Researcher: The target is a bacterial GAF domain-containing protein: MSNTIVILNKEQVYQILLKQAKSLVDKKVDDVANMANVSRLIMEHFPHHWIGFYRVVNNELILGPFNGPIACTRIQFGKGVCGTAWRLQQTQIVADVHQFPGHIACSALSNAEIVVPCVRNNEVYAVLDIDSTEFGAFDNVDATYLEELVSYL

The starting design is a 64-residue minibinder: QINPDGKTDYEIRREIFIEQGSLEVYKLNTAAEKAERRAGKNSPEAKALRREADELASYLRRLA

Predicted structure:
Amino acid sequence: MSNTIVILNKEQVYQILLKQAKSLVDKKVDDVANMANVSRLIMEHFPHHWIGFYRVVNNELILGPFNGPIACTRIQFGKGVCGTAWRLQQTQIVADVHQFPGHIACSALSNAEIVVPCVRNNEVYAVLDIDSTEFGAFDNVDATYLEELVSYL
Amino acid sequence: QINPDGKTDYEIRREIFIEQGSLEVYKLNTAAEKAERRAGKNSPEAKALRREADELASYLRRLA
């Protein structure tokens, strides 16, 4: 007899997401392909307003694969939440983007944001950026599981 | 057919179906919470989302 849980909490949803991501990511394909699939996979579990990647190209963040409204194509080092995550090499959790110094409003409906740096050889090569219309949408549970997720890339 | 855990193909597909349905219940309840914050717990939208979540969860429990 199976004791299948039908009502899931956020951590249990992330655990399912991580299991699926391990199967989905292929280290032998280009990063853009994996980023496209991973951004879609996150959206299928957590339908946030915007989920996507910015890639480090020629010393700036360039828009990569995403799900959501049209966004900024370029973000400078140290600018906005994404540029800050890149500079600090640390996940940024922003409960209210309107209170973040130097925030760049790439999406007019964004109120909360989490940005997770993707690191190889001690350098950031991309950031995972997730925006919500709900203030305070992201917490340390999101950071923990999303940091694990990007480690598969 | 039997896999390494002794489960039939039917049992595996049933477990996957329940997992996918449980993710949908989570999303419906998350949408209901958003609707409640916007328009109150008794709003028609919030109540419809909660009812849909409850009906799906009830169905999945019968399969489990």
């Amino acid at each position: 007899m199976s004791n299948t849980i039908v009502i899931l909490n956020k951590e249990q949803v992330y655990q399912i997401l991580l299991k699926q991501a391990k199967s989905l990511v292929d280290k032998k394909v280009d990063d853009v392909a994996n980023m496209a699939n991973v951004s879609r996979l996150i959206m299928e579990h957590f339908p946030h307003h915007w989920i996507g990647f910015y890639r480090v190209v020629n010393n700036e963040l360039i828009l990569g694969p995403f799900n959501g409204p049209i966004a900024c194509t370029r973000i400078q080092f140290g600018k906005g939440v994404c540029g800050t995550a890149w500079r600090l090499q640390q996940t940024q959790i922003v409960a209210d983007v309107h209170q973040f110094p130097g925030h760049i409003a790439c999406s007019a409906l964004s109120n909360a944001e989490i940005v997770v740096p993707c690191v190889r050889n001690n350098e950031v090569y991309a950031v995972l950026d997730i925006d919500s219309t709900e203030f305070g949408a992201f917490d340390n549970v999101d950071a923990t599981y999303l940091e694990e997720l990007v480690s598969y890339l | 057919q039997i896999n390494p855990d002794g489960k039939t193909d039917y049992e595996i597909r049933r477990e996957i179906f329940i997992e996918q349905g449980s993710l949908e219940v989570y999303k419906l309840n998350t949408a209901a919470e958003k609707a409640e914050r916007r328009a109150g717990k008794n709003s028609p939208e919030a109540k419809a989302l909660r009812r849909e979540a409850d009906e799906l969860a009830s169905y999945l429990r019968r399969l489990a």

Where do they meet?

Modeller: Mostly along the binder's first helix. Its E19, S22, L23 and Y26 lie against the target's N-terminal loop and the helix after it, a largely hydrophobic surface including V6, L8, V13 and I16. Binder L23, Y26 and K27 reach the target stretch from E44 to P47, while K34 and R37 pair with target E134. From the second helix, L60 and R61 rest on target V6. All structures and outcomes here are computed predictions, not laboratory measurements.

Researcher: What does E19R do to the starting design?

Modeller: It is predicted to bind far more weakly. E19 lies against target I16 and forms a salt bridge with target K19. Arginine puts a positive charge beside that lysine, so repulsion is a plausible cause, although the variant has no reliable pose to inspect. The parent, meaning the best design so far, stays the same.

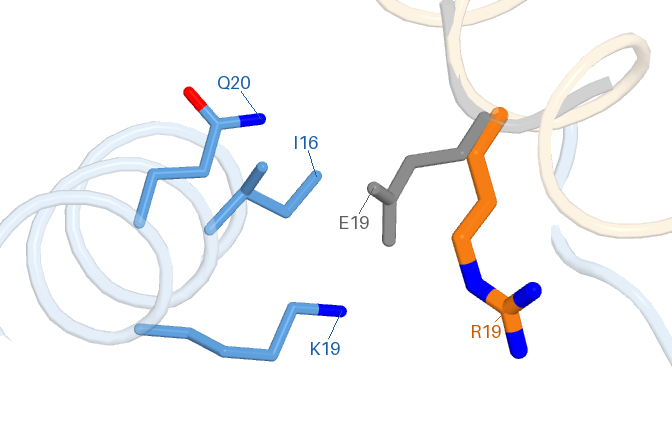
E19R is overlaid on the parent's pose, with the old side chain gray, the new one orange, and target I16, K19 and Q20 blue. Each close-up shows one of several predicted models, with close polar atoms joined by dashes; the text goes by what most predictions agree on, which may be fewer bonds.

Researcher: How about L23Y with K27W?

Modeller: The modelled interface deteriorates sharply. L23 nestles among target L8, V13, I16 and H45, while K27 hydrogen-bonds to the backbone of target E44 and touches P47. Two bulky aromatics may not fit there, but the placement becomes uncertain and neither can be blamed individually.

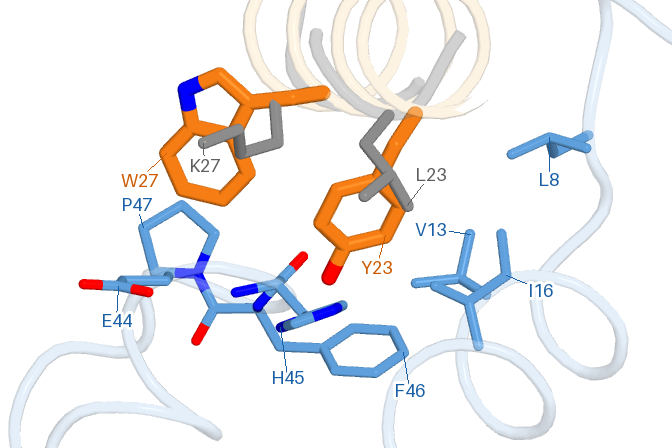
L23Y and K27W are overlaid on the parent's pose near target L8, V13, I16, E44, H45 and P47.

Researcher: And Y26D, K27L and L60P together?

Modeller: They are expected to reduce affinity greatly, leaving no dependable docking. Aspartate removes the ring that covers target N9, K10, V13 and F46. Leucine's side chain cannot hydrogen-bond to target E44, and proline may distort the second helix where it meets target V6. Any of these could contribute.

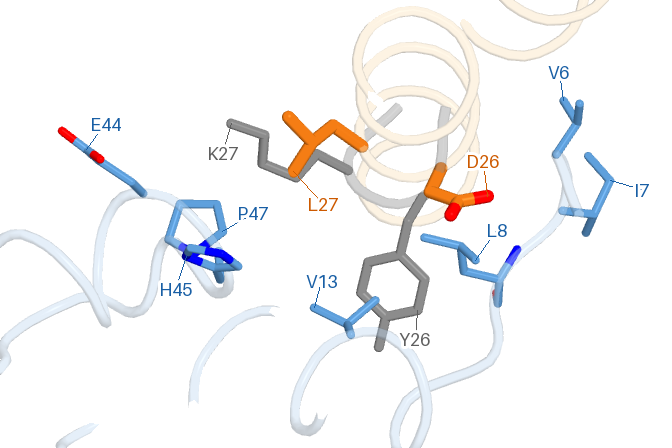
Y26D and K27L are superimposed on the parent near target L8, V13, E44, H45 and P47.

Researcher: What happens with E19Q and L60Y?

Modeller: Predicted binding is much weaker, with no clear pose. Glutamine keeps glutamate's shape but lacks the charge for the salt bridge to target K19, while tyrosine adds bulk beside target V6. This fits a need for an acid at binder position 19, though the step does not isolate it.

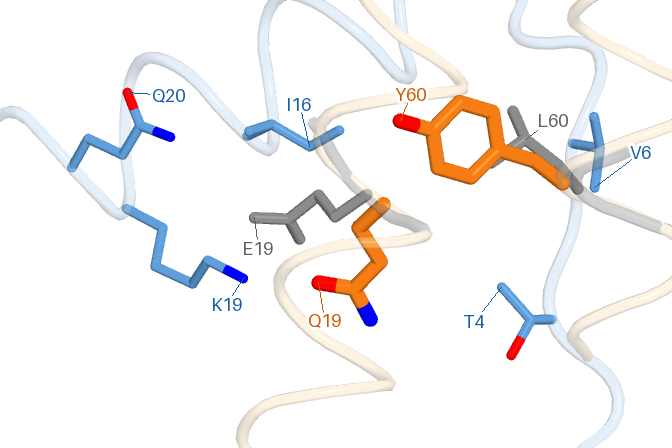
E19Q and L60Y are laid over the parent's pose beside target V6, I16 and K19.

Researcher: What about R38H?

Modeller: That mutation is expected to enhance affinity. R38, on the first helix, has no stable contact with the target, whereas histidine hydrogen-bonds to target E134. The shorter side chain may place a donor more conveniently beside an acid already engaged by binder K34 and R37. This variant becomes the parent.

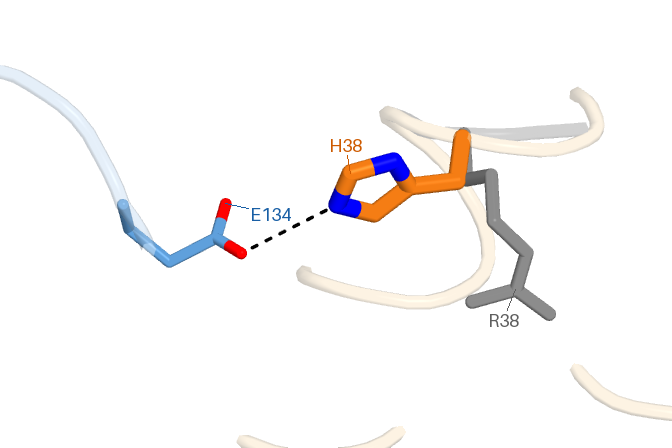
R38H is shown with target E134.

Researcher: How do T30L and E55D fare?

Modeller: The pair is predicted to bind more weakly and is dropped. Position 30 on the first helix and position 55 on the second make no lasting target contact before or after, so contacts do not explain the loss.

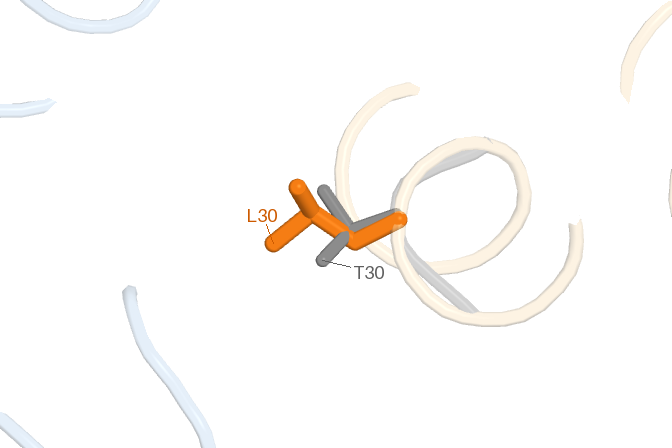
T30L is shown, with no target residue close enough to draw.

Researcher: What follows from R37Y, H38N and L60M?

Modeller: A large fall in predicted affinity, and the binder cannot be placed reliably. Tyrosine gives up R37's salt bridge to target E134, and asparagine replaces the histidine bonded to that same acid. Poorer pairing there is plausible, but methionine also changes the side chain against target V6.

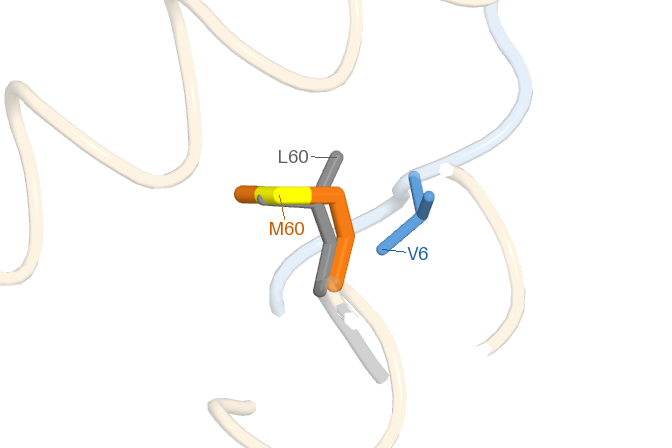
L60M is overlaid on the parent's pose next to target V6.

Researcher: And Y26E alone?

Modeller: It is expected to reduce affinity severely. Tyrosine spreads a broad ring across target N9, K10, V13 and F46. No trustworthy pose emerges for glutamate, but it probably sacrifices that packing and brings a charge against hydrophobic side chains, a cost the nearby target lysine apparently cannot offset.

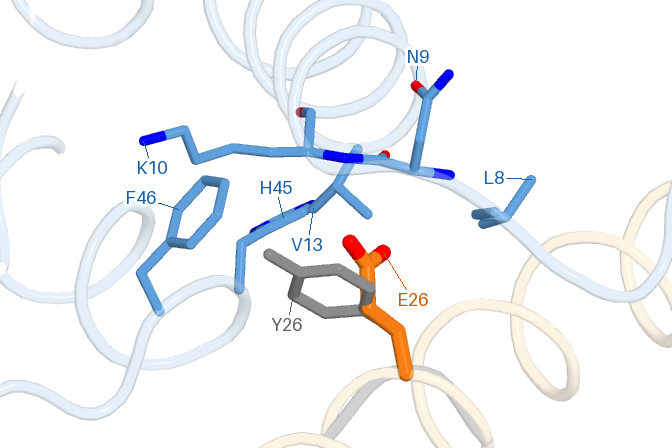
Y26E is superimposed on the parent among target N9, K10, V13 and F46.

Researcher: What if E19R is paired with K34M?

Modeller: The modelled interface deteriorates greatly, and its geometry is unresolved. Besides the charge reversal opposite target K19, the binder loses the amine of K34, which hydrogen-bonds to target T133 and forms a salt bridge with E134. Since E19R is already damaging alone, methionine's share is unknown.

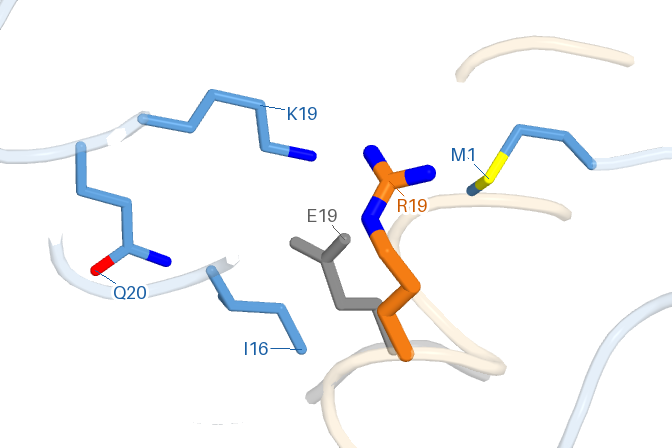
E19R is laid onto the parent's pose near target I16, K19 and Q20.

Researcher: What does A64Q do?

Modeller: It is predicted to bind more weakly, so the parent stands. Alanine, in the binder's C-terminal loop, only grazes target T4. Glutamine lies against target N3 and T4 and hydrogen-bonds to the T4 backbone. These contacts do not account for the decline, and they show that touching more of the target need not help.

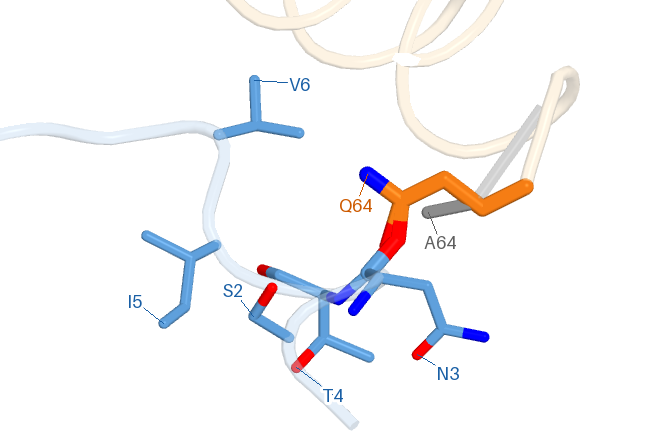
A64Q is shown beside the target stretch from S2 to V6.

Researcher: How about I18F with Y26F?

Modeller: Expected affinity drops steeply. On the first helix, F18 settles against target T4, where isoleucine only brushes T4 and V6. F26 keeps tyrosine's packing partners, and binder E19 gains a hydrogen bond to target Q20. Nothing there explains the loss. Either the missing hydroxyl at 26 or the extra bulk at 18 could matter.

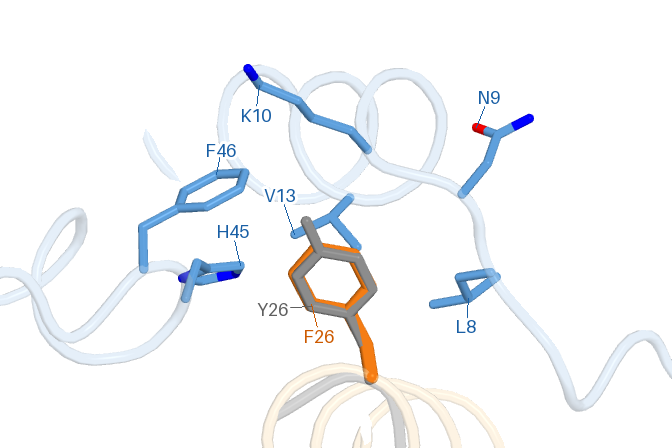
Y26F is shown among target N9, K10, V13 and F46.

Researcher: And the step combining S22V, L23S and Y26I?

Modeller: That variant is predicted to bind far more weakly and has no settled orientation. Valine lacks the hydroxyl with which S22 can bond to the backbone of target V6. Serine strips away L23's hydrophobic bulk, and isoleucine replaces Y26's flat ring. Neighbouring contacts all change at once, so their costs cannot be separated.

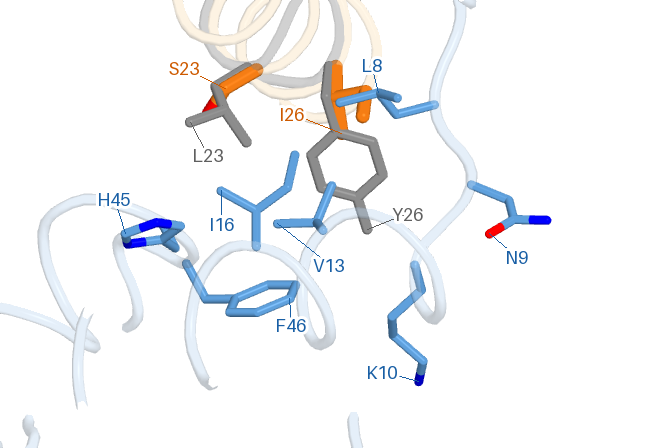
Y26I and L23S are overlaid on the parent's pose near target L8, V13, I16, H45 and F46.

Researcher: What comes of I18V, K34H and L60M?

Modeller: The modelled interface is much poorer, with the binder's position uncertain. Histidine is shorter than lysine and mostly neutral, so it may fail to replace K34's bonds to target T133 and E134. The accompanying mutations near target T4 and V6 could also contribute.

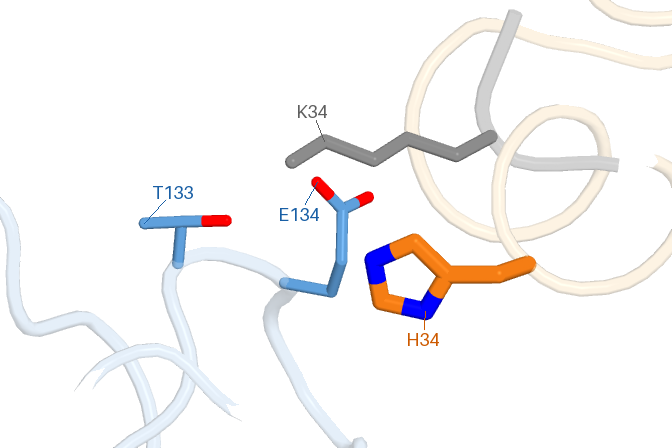
K34H is superimposed on the parent beside target T133 and E134.

Researcher: What about H38R, E55R and R62S?

Modeller: Predicted affinity is essentially unchanged, and the parent is retained. Restoring arginine at 38 loses the hydrogen bond to target E134, while positions 55 and 62 on the second helix make no steady contact either way. Given the earlier gain from histidine, the other mutations may compensate, but the contacts do not show how.

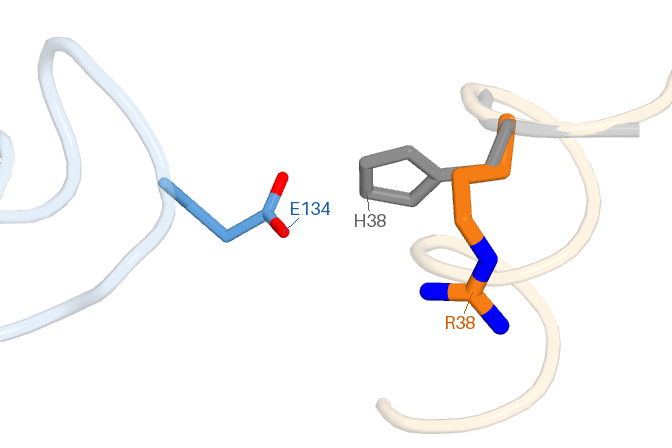
H38R is shown with target E134.

Researcher: How do E19V, S22T and Y26L fare?

Modeller: They are expected to reduce affinity sharply, and no convincing pose remains. Valine cannot form the salt bridge to target K19, and leucine offers less surface than tyrosine to target V13 and F46. Threonine keeps a hydroxyl but adds a methyl close to the target backbone. Its own effect is not isolated.

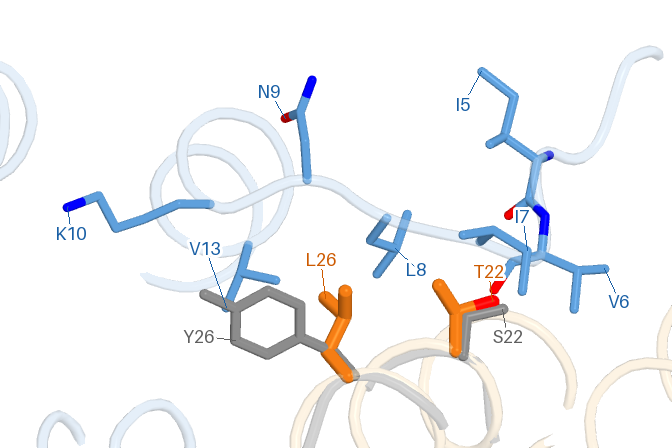
Y26L and S22T are laid over the parent's pose near target I5, V6, L8, K10 and V13.

Researcher: And I18V with L60K?

Modeller: Modelled binding holds about level, and neither is carried forward. V18 contacts target M1, N3 and T4, while both K60 and binder R61 lose touch with target V6. Either the second helix's contact is dispensable or the new packing at 18 offsets its loss.

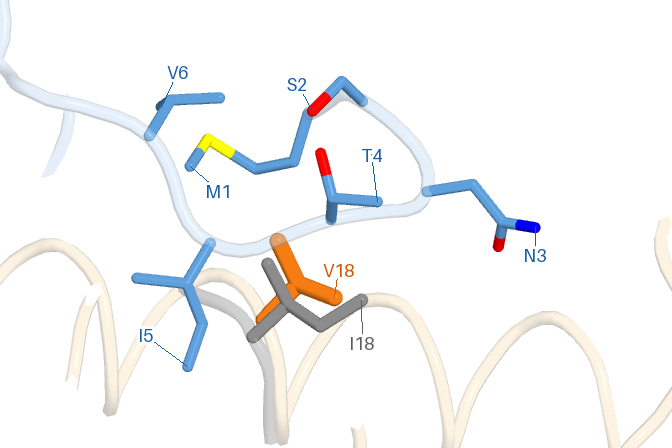
I18V is shown with the target stretch from M1 to V6.

Researcher: What happens with L23I, E55D and A64Q?

Modeller: The combination is predicted to bind more tightly and becomes the parent. I23 keeps target I16 and H45 but gives up L8 and V13, and binder K27 gains packing against target H45. Q64 touches and hydrogen-bonds to target T4, while D55 has no stable partner. Since A64Q alone and E55D with T30L both lower predicted affinity, a better fit from isoleucine is a tempting explanation. But L23I never appears alone, and the mutations may depend on one another.

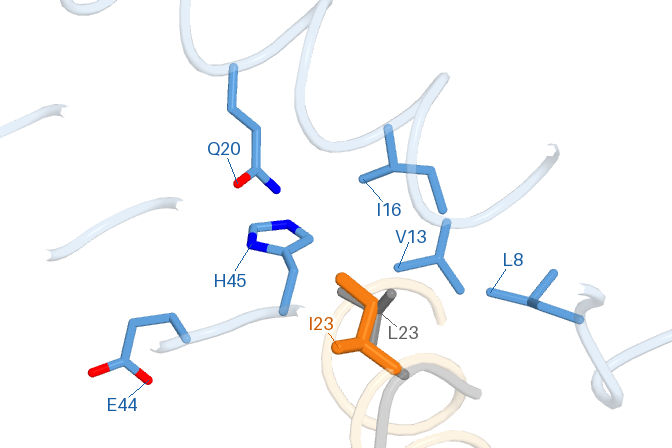
L23I is shown among target L8, V13, I16 and H45.

Researcher: How about Q20A and D54E?

Modeller: They leave expected affinity much the same, so the parent stays. Binder Q20 only skims target Q20, and alanine loses that touch. Position 54, on the second helix, engages nothing on the target in either form. Binder S22 also loses its hydrogen bond to the target V6 backbone, without an evident net cost.

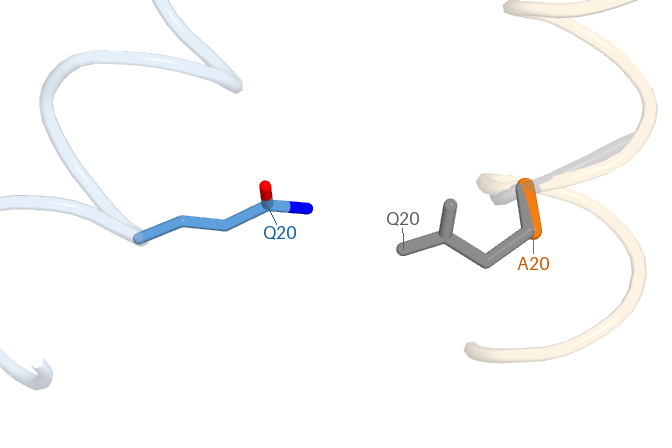
Binder mutation Q20A is shown with target Q20.

Researcher: And E52K with Y59F?

Modeller: The modelled interface improves, and both are kept. These second-helix positions make no persistent target contact before or after, so contacts offer no explanation. An indirect effect through charge or packing between the binder's helices is possible, and neither mutation can be credited alone.

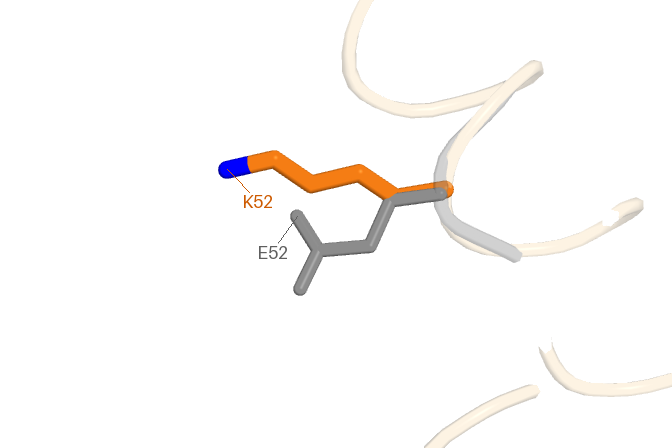
E52K is shown, with no target residue near enough to draw.

Researcher: Which design is best overall?

Modeller: The one carrying L23I, R38H, E52K, E55D, Y59F and A64Q. It is predicted to bind far more tightly than the start, with a confidently modelled interface: QINPDGKTDYEIRREIFIEQGSIEVYKLNTAAEKAERHAGKNSPEAKALRRKADDLASFLRRLQ

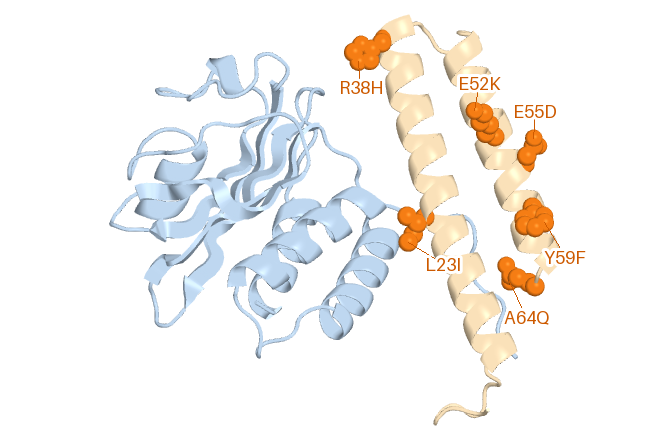
The final complex shows the target in pale blue and the binder in pale orange, with side chains that differ from the start as orange spheres.

Researcher: So what does this target want from a binder?

Modeller: The predictions favor a helix with a hydrophobic centre and charged partners on either side. Single mutations give the clearest support for binder E19 opposite target K19, Y26 against target V13 and F46, and H38 bonding to target E134. Combined steps suggest keeping a small hydroxyl side chain at 22 beside the target's N-terminal backbone, an aliphatic one at 23, lysine at 27 near target E44, and positive charges at 34 and 37 for target E134.

They disfavor arginine at 19 and an acid at 26. More tentatively, they argue against large aromatics at 23 and 27 together, and against replacing Y26 at all. Around target T4 and V6, extra contacts are no guarantee of a gain, while positions that never steadily touch the target can still shift predicted affinity either way.